The target is a hydrolase from Acidobacteriota: MASKDNNSRRTIAVDFDGVIADYDGYKGVGVLGAPRGDVRDALALLRAEGWKIVIHTTRGHEEVGEYLRSNLIPHDEINSNSDYRTQGPKPVADVYWDDRAVCYSGDARSDIDRIRAFRTWSGRE

The starting nanobody, numbered sequentially along its chain: QVQLQESGGGLVQAGGSLRLSCAVSGITFSISVMYWYRQAPGKQRELVAIIDNRGYTEYADSAKGRFTISRDNTKNTVYLQMDNLKPEDTAVYYCNALRRFNHYWGQGTQVTVSS

Predicted complex (target, then binder):
């Protein structure tokens, strides 16, 4: 059973490519898009309200960590949430912020149409 | 009405130090995110340092190891301690408060570093 700190803070898990950094498709290791200032500000405001910021990414931790520090992007952890002990790799979060997501609506039949119609970076399709 | 007033700028020789202050009124300072920006002549304004209400700080690569941002919630004031100053640090330094997606700016204070 996972434990929380004394203030029971909420956690947001934030995708890197396409949310924190501009992204129009994978172009190799070390090719990172420009930082989005509005996302940096949003993360700063959420952290100031008491949220824990977890970066959720398929990219390497050193590469992303350096990018975040160099661009003054607030964060607490990358690909983990030390407030909890879990067996799987997905970090526990109250909200997942991702440019490639469909929220379950309570009705899989309607959701499958949104999934099928979901468009990603057109330069890679 | 929100007011941010910077002070502490001036002329200093390379290798010297300055401490900038920014007094804030008209917003709840204790929960505001505070930034220092700077703008050198002919250049775009750049973010130098951030401090949130919980003590998180971060610095631009050009400032790491030389600048320290801090805050005093009893005085509604944010500080930028600048050590080992270089001519490249010459700029107008601006205090900025982020509250509810609004950015509030001070008038700026001139820092000039002579070689």
């Amino acid at each position: 059973m996972a434990s929380k700190d004394n203030n029971s803070r909420r956690t947001i898990a934030v995708d890197f490519d396409g949310v924190i950094a501009d992204y129009d498709g994978y172009k190799g290791v070390g090719v990172l898009g420009a930082p989005r200032g509005d996302v940096r500000d949003a993360l700063a405001l959420l952290r100031a309200e008491g949220w824990k910021i977890v970066i959720h990414t398929t990219r390497g931790h050193e590469e992303v960590g350096e990018y975040l520090r160099s661009n003054l992007i607030p964060h607490d952890e990358i690909n983990s949430n030390s407030d909890y002990r879990t067996q799987g790799p997905k970090p526990v979060a109250d909200v997942y912020w991702d440019d490639r997501a469909v929220c379950y609506s309570g009705d899989a039949r309607s959701d499958i149409d949104r999934i099928r119609a979901f468009r990603t970076w057109s330069g890679r399709e | 009405q929100v007011q941010l007033q910077e002070s502490g700028g001036g002329l200093v020789q390379a290798g010297g130090s300055l401490r900038l202050s920014c007094a804030v009124s008209g917003i709840t300072f204790s929960i505001s995110v505070m930034y220092w920006y700077r703008q050198a002549p002919g250049k775009q304004r750049e973010l130098v340092a951030i401090i949130d209400n919980r003590g998180y700080t971060e610095y631009a690569d050009s400032a790491k190891g030389r600048f320290t941002i801090s805050r005093d919630n009893t005085k509604n004031t944010v500080y930028l301690q600048m050590d080992n100053l270089k001519p490249e640090d010459t700029a107008v330094y601006y205090c900025n408060a982020l509250r509810r997606f609004n950015h509030y700016w001070g008038q700026g204070t001139q820092v000039t570093v002579s070689s």

All structures and binding outcomes here are computational predictions, and none has been measured.

### Step 1: Y35→M + Y56→M + L98→F

On the nanobody, Y35 in CDR1 hydrogen-bonded to target D41, Y56 in CDR2 lay against target R47 and P74, and L98 in CDR3 touched target D41 and L45. The calculation strongly disfavored replacing all three, so the starting sequence remained the working design. No reliable pose emerged to show which change was responsible.

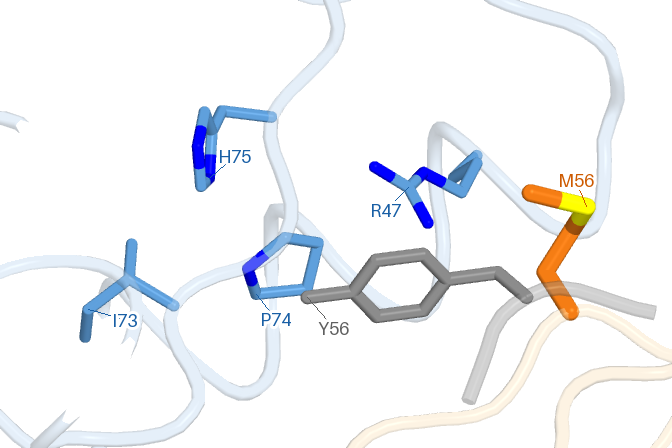
Y56→M near target R47, I73, P74 and H75, with the old side chain gray, the new one orange and target residues blue. In every panel, a dashed line is a polar contact in that particular model; only those that persist from model to model count as bonds in the text.

### Step 2: Y56→T + Y59→V + F101→I

Besides Y56, this step altered Y59 in CDR2, which grazed target R69 and L72, and F101 in CDR3, which rested on target A42 and L45. The set was expected to hurt and was dropped. Losing three aromatic rings may have cost packing, but the pose was too uncertain to tell.

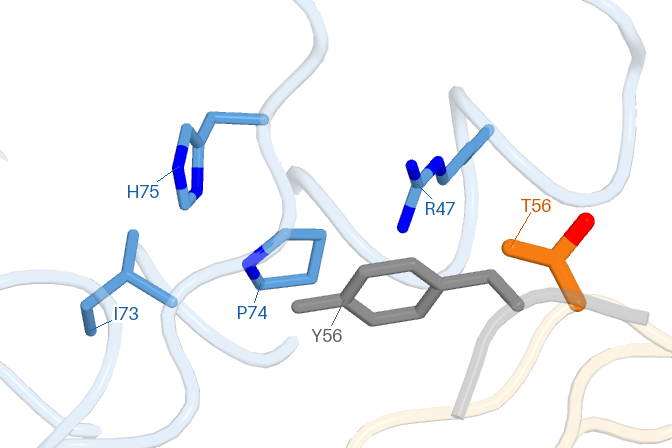
Y56→T beside target R47, I73, P74 and H75.

### Step 3: V33→T + Y56→H + F101→Y

V33 in CDR1 touched target A44, while Y56 and F101 had their original contacts. The modelled interaction got much weaker, and the changes were discarded. There was no dependable pose, though two new hydroxyls facing nonpolar surface could have been costly.

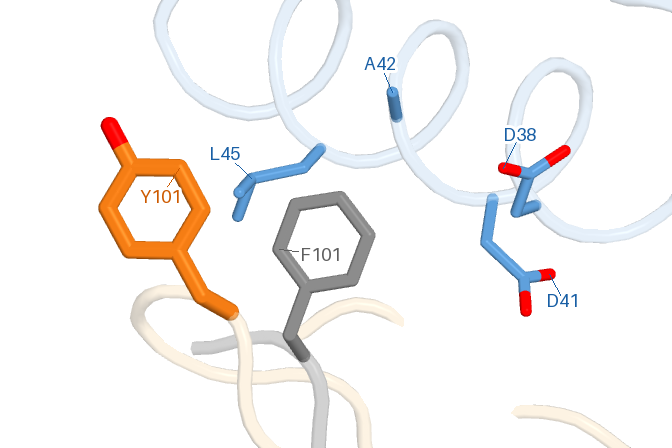
F101→Y with target D38, D41, A42 and L45.

### Step 4: L98→I

L98 sat against target D41 and L45. Predicted affinity hardly moved, and leucine stayed. Isoleucine touched the same two residues, suggesting that either aliphatic shape fits.

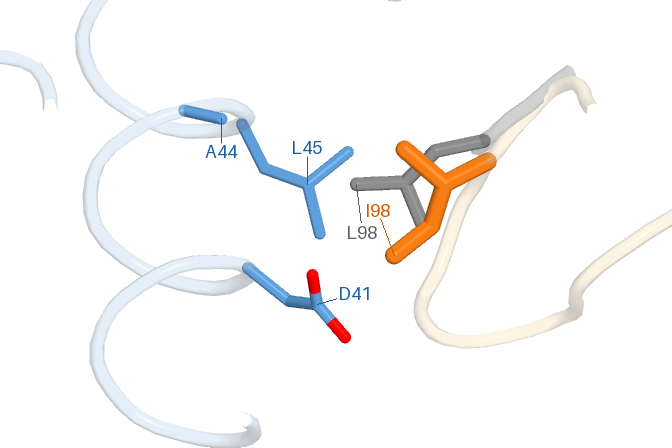
L98→I next to target D41, A44 and L45.

### Step 5: N102→D

N102 in CDR3 had no lasting contact with the target. The calculation favored aspartate, which entered the working design. It made no steady contact either, so the contacts do not explain the gain.

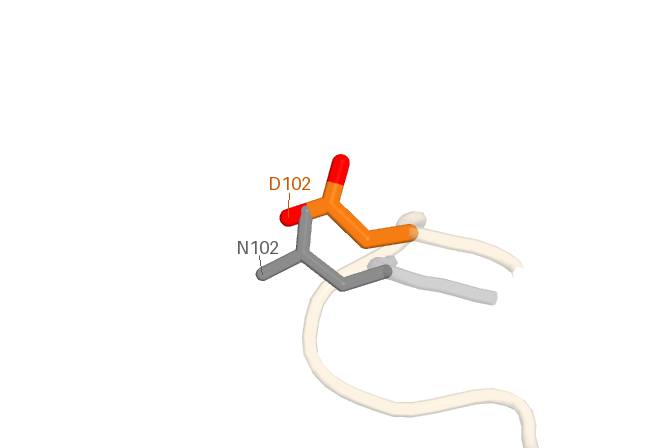
N102→D, with no target residue close enough to draw.

### Step 6: E58→T

E58 in CDR2 leaned on target L72. Threonine was expected to reduce affinity and was not kept. It still touched L72, but framework Y37 lost its hydrogen bond to target R40. A short, beta-branched side chain may cover this patch less well.

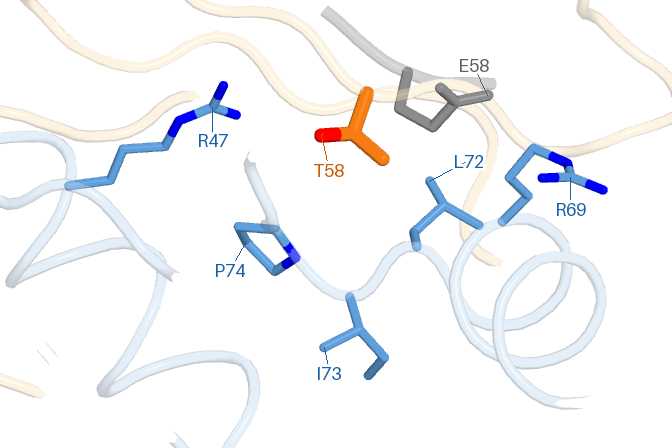
E58→T among target R47, R69, L72, I73 and P74.

### Step 7: Y56→H

Y56 spanned target R47 and P74. With histidine alone, the modelled interaction was about as strong, and tyrosine was retained. H56 touched only R47, whose salt bridge passed from nanobody D52 to E58, and the Y37 hydrogen bond disappeared. These shifts apparently balanced out, so histidine by itself probably did not account for step 3.

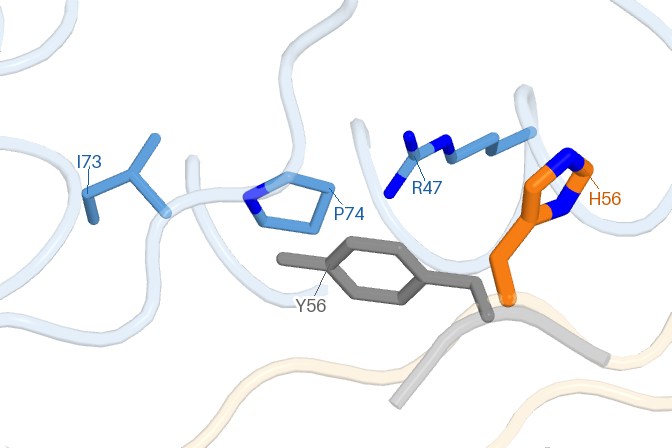
Y56→H alongside target R47, I73 and P74.

### Step 8: I50→L + Y56→D + L98→F

I50 in CDR2 contacted target L72, Y56 covered target R47 and P74, and L98 met target D41 and L45. Together these changes were expected to hurt badly, and none was adopted. The model found no convincing pose. L98→F also appeared in step 1, which makes its bulk a suspect, but it was never tried alone.

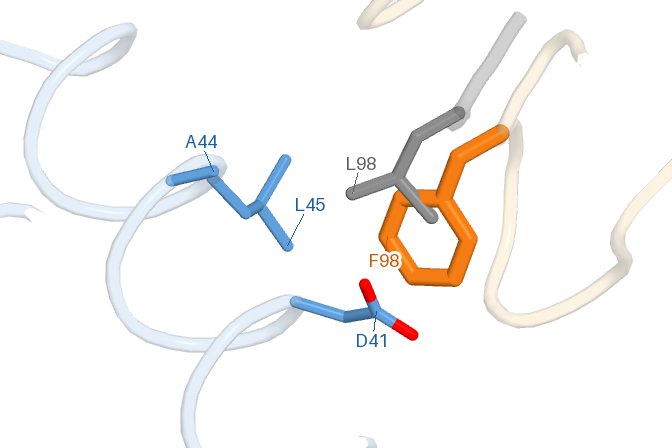
L98→F by target D41, A44 and L45.

### Step 9: D52→G

D52 in CDR2 formed a salt bridge with target R47. Glycine was heavily disfavored by the calculation, so aspartate stayed. No trustworthy pose remained. Removing the side chain takes away charge and packing at once, and may also loosen the loop.

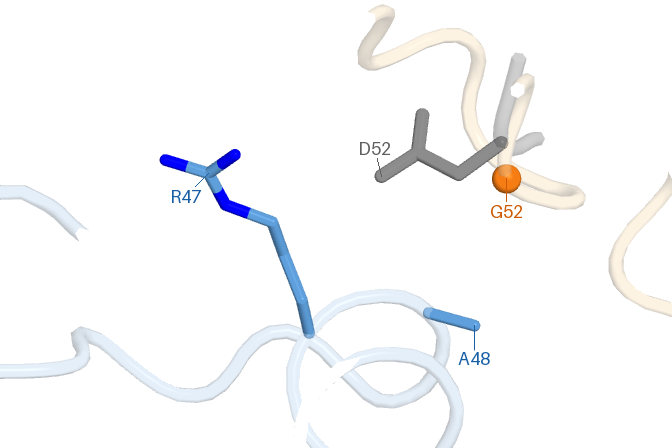
D52→G facing target R47 and A48.

### Step 10: Y35→W

Y35 hydrogen-bonded to target D41. Tryptophan was expected to make little difference and was not carried forward. It traded that bond for packing on target R40 and L72, while nanobody F101 and H103 settled against D41 and Y37 lost its bond. The extra packing plausibly offset the missing polar contacts.

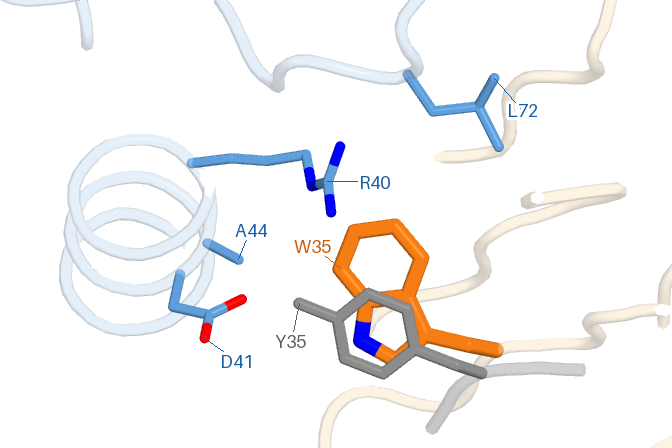
Y35→W with target R40, D41, A44 and L72.

### Step 11: I50→R

I50 made a hydrophobic contact with target L72. The modelled interaction weakened with arginine, and the working design kept isoleucine. R50 hydrogen-bonded to the L72 backbone and reached target P74, but nanobody Y35 and Y37 lost their hydrogen bonds and framework L47 came off target R40. The long, charged side chain seems to have disturbed more than it added.

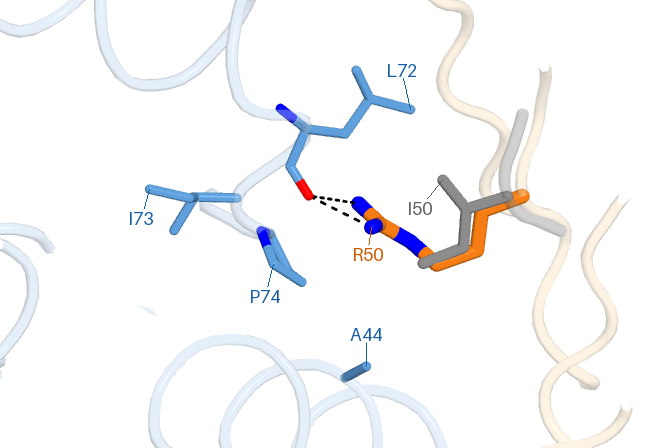
I50→R near target A44, L72, I73 and P74.

### Step 12: Y59→D

Y59 only brushed target R69 and L72. Aspartate was expected to enhance affinity and joined the working design. D59 itself barely reached L72, but nanobody I50 gained target P74, and nanobody R54 replaced Y56 against target R47 despite the like charges. The benefit may have come indirectly from this resettling. The Y37 bond was lost here too, so it appears dispensable.

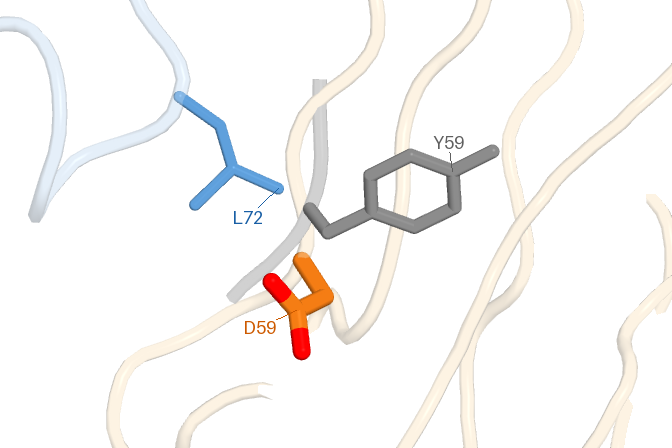
Y59→D beside target L72.

### Step 13: Y35→R

Y35 still supplied a hydrogen bond to target D41. Arginine was disfavored by the calculation and set aside. It did form a salt bridge with D41, but nanobody I50 lost target P74. Since tryptophan was tolerated, this position may value an aromatic ring more than a complementary charge, particularly with target R40 nearby.

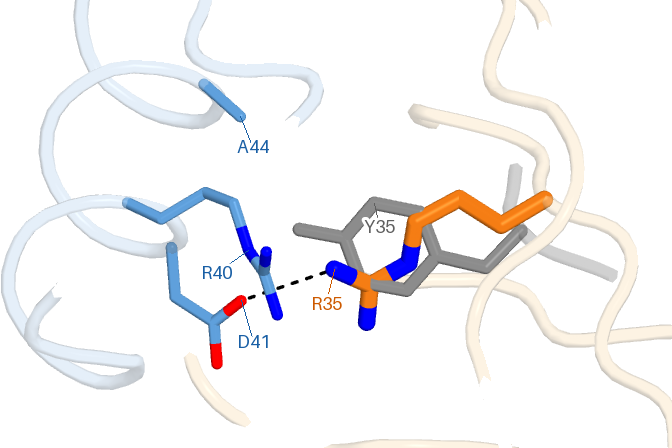
Y35→R next to target R40, D41 and A44.

### Step 14: V33→M + Y56→M + H103→R

V33 touched target A44, and H103 in CDR3 hydrogen-bonded to target D41. Y56 now lay on target P74 and bonded to the backbone of target I73. Predicted affinity fell sharply, and the working design stood. The changes put two hydrogen bonds at risk, but without a credible pose none can be singled out.

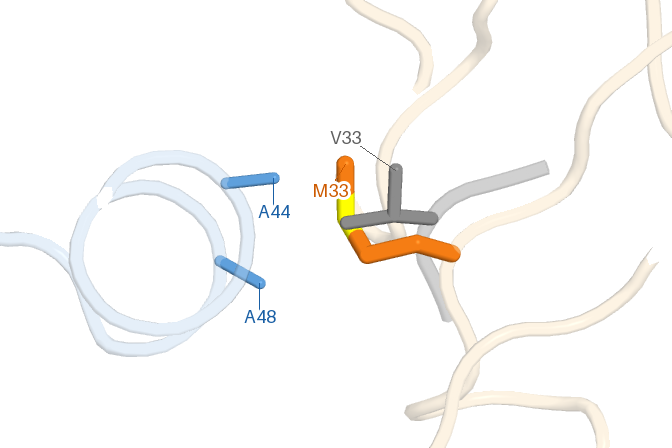
V33→M facing target A44 and A48.

### Step 15: I31→D + E58→L + F101→M

I31 in CDR1 skimmed target A48, E58 contacted target R69 and L72, and F101 lay on target A42 and L45. The modelled interaction got stronger, and all three changes were kept. D31 had no steady contact, L58 covered target L72, I73 and P74, and M101 added target D41 to A42 and L45. Nearby, nanobody D52 gained target A48 as N53 let go of it. Better nonpolar packing is a reasonable explanation, though the credit belongs to the set.

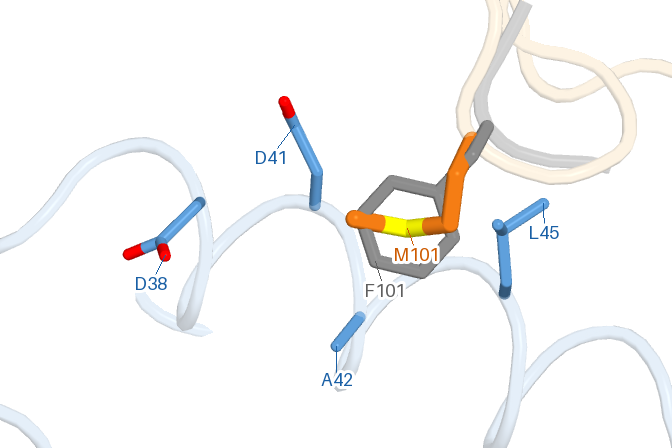
F101→M against target D38, D41, A42 and L45.

### Step 16: D52→E

By now D52 rested on target A48 without its earlier salt bridge. Glutamate was expected to hurt and was rejected. It restored the bridge to target R47, but nanobody Y56 lost target P74 and L58 lost target I73. Together with the glycine result, this suggests that aspartate's size and fit matter more than the bridge.

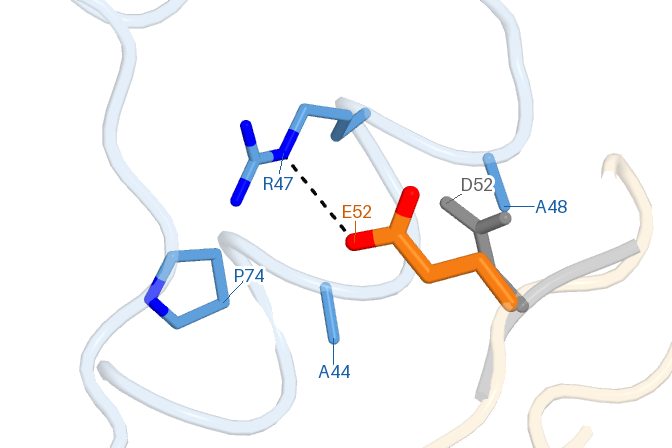
D52→E with target A44, R47, A48 and P74.

### What the predictions favor

The best design came from step 15 and carried I31→D + E58→L + Y59→D + F101→M + N102→D. Its modelled interaction was much stronger than at the start, with a confidently predicted interface.

Final sequence: QVQLQESGGGLVQAGGSLRLSCAVSGITFSDSVMYWYRQAPGKQRELVAIIDNRGYTLDADSAKGRFTISRDNTKNTVYLQMDNLKPEDTAVYYCNALRRMDHYWGQGTQVTVSS

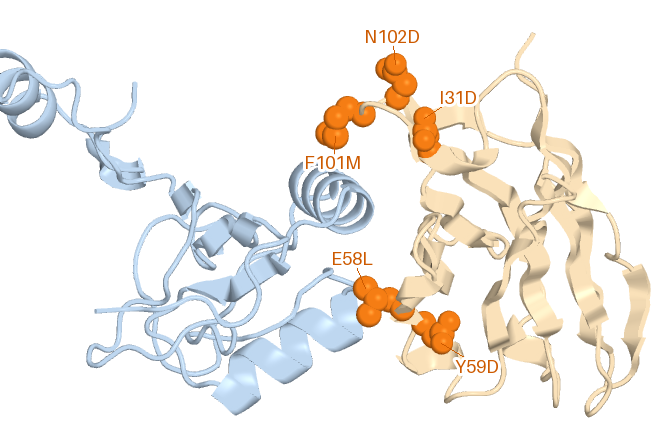
The final complex, with the target pale blue, the nanobody pale orange and the side chains that differ from the start as orange spheres.

The predictions favor nonpolar coverage of two target patches. Nanobody V33, L98 and M101 covered the helical face around target A42, A44 and L45, with isoleucine tolerated at 98. Nanobody L47, I50, L58 and Y56 covered the target loop from L72 to P74, with Y56 also bonding to the backbone of target H75. Target D41 took hydrogen bonds from nanobody Y35 and H103.

On the nanobody, the calculation favors an aromatic residue at 35, aspartate at 52, and tyrosine or histidine at 56. Aspartates at the peripheral positions 59 and 102 were also expected to help, for reasons that remain unclear.

The predictions argue against arginine at 35 or 50, threonine at 58, and glycine or glutamate at 52. Against this target, a new salt bridge or hydrogen bond was not expected to pay off when it came at the cost of neighboring packing.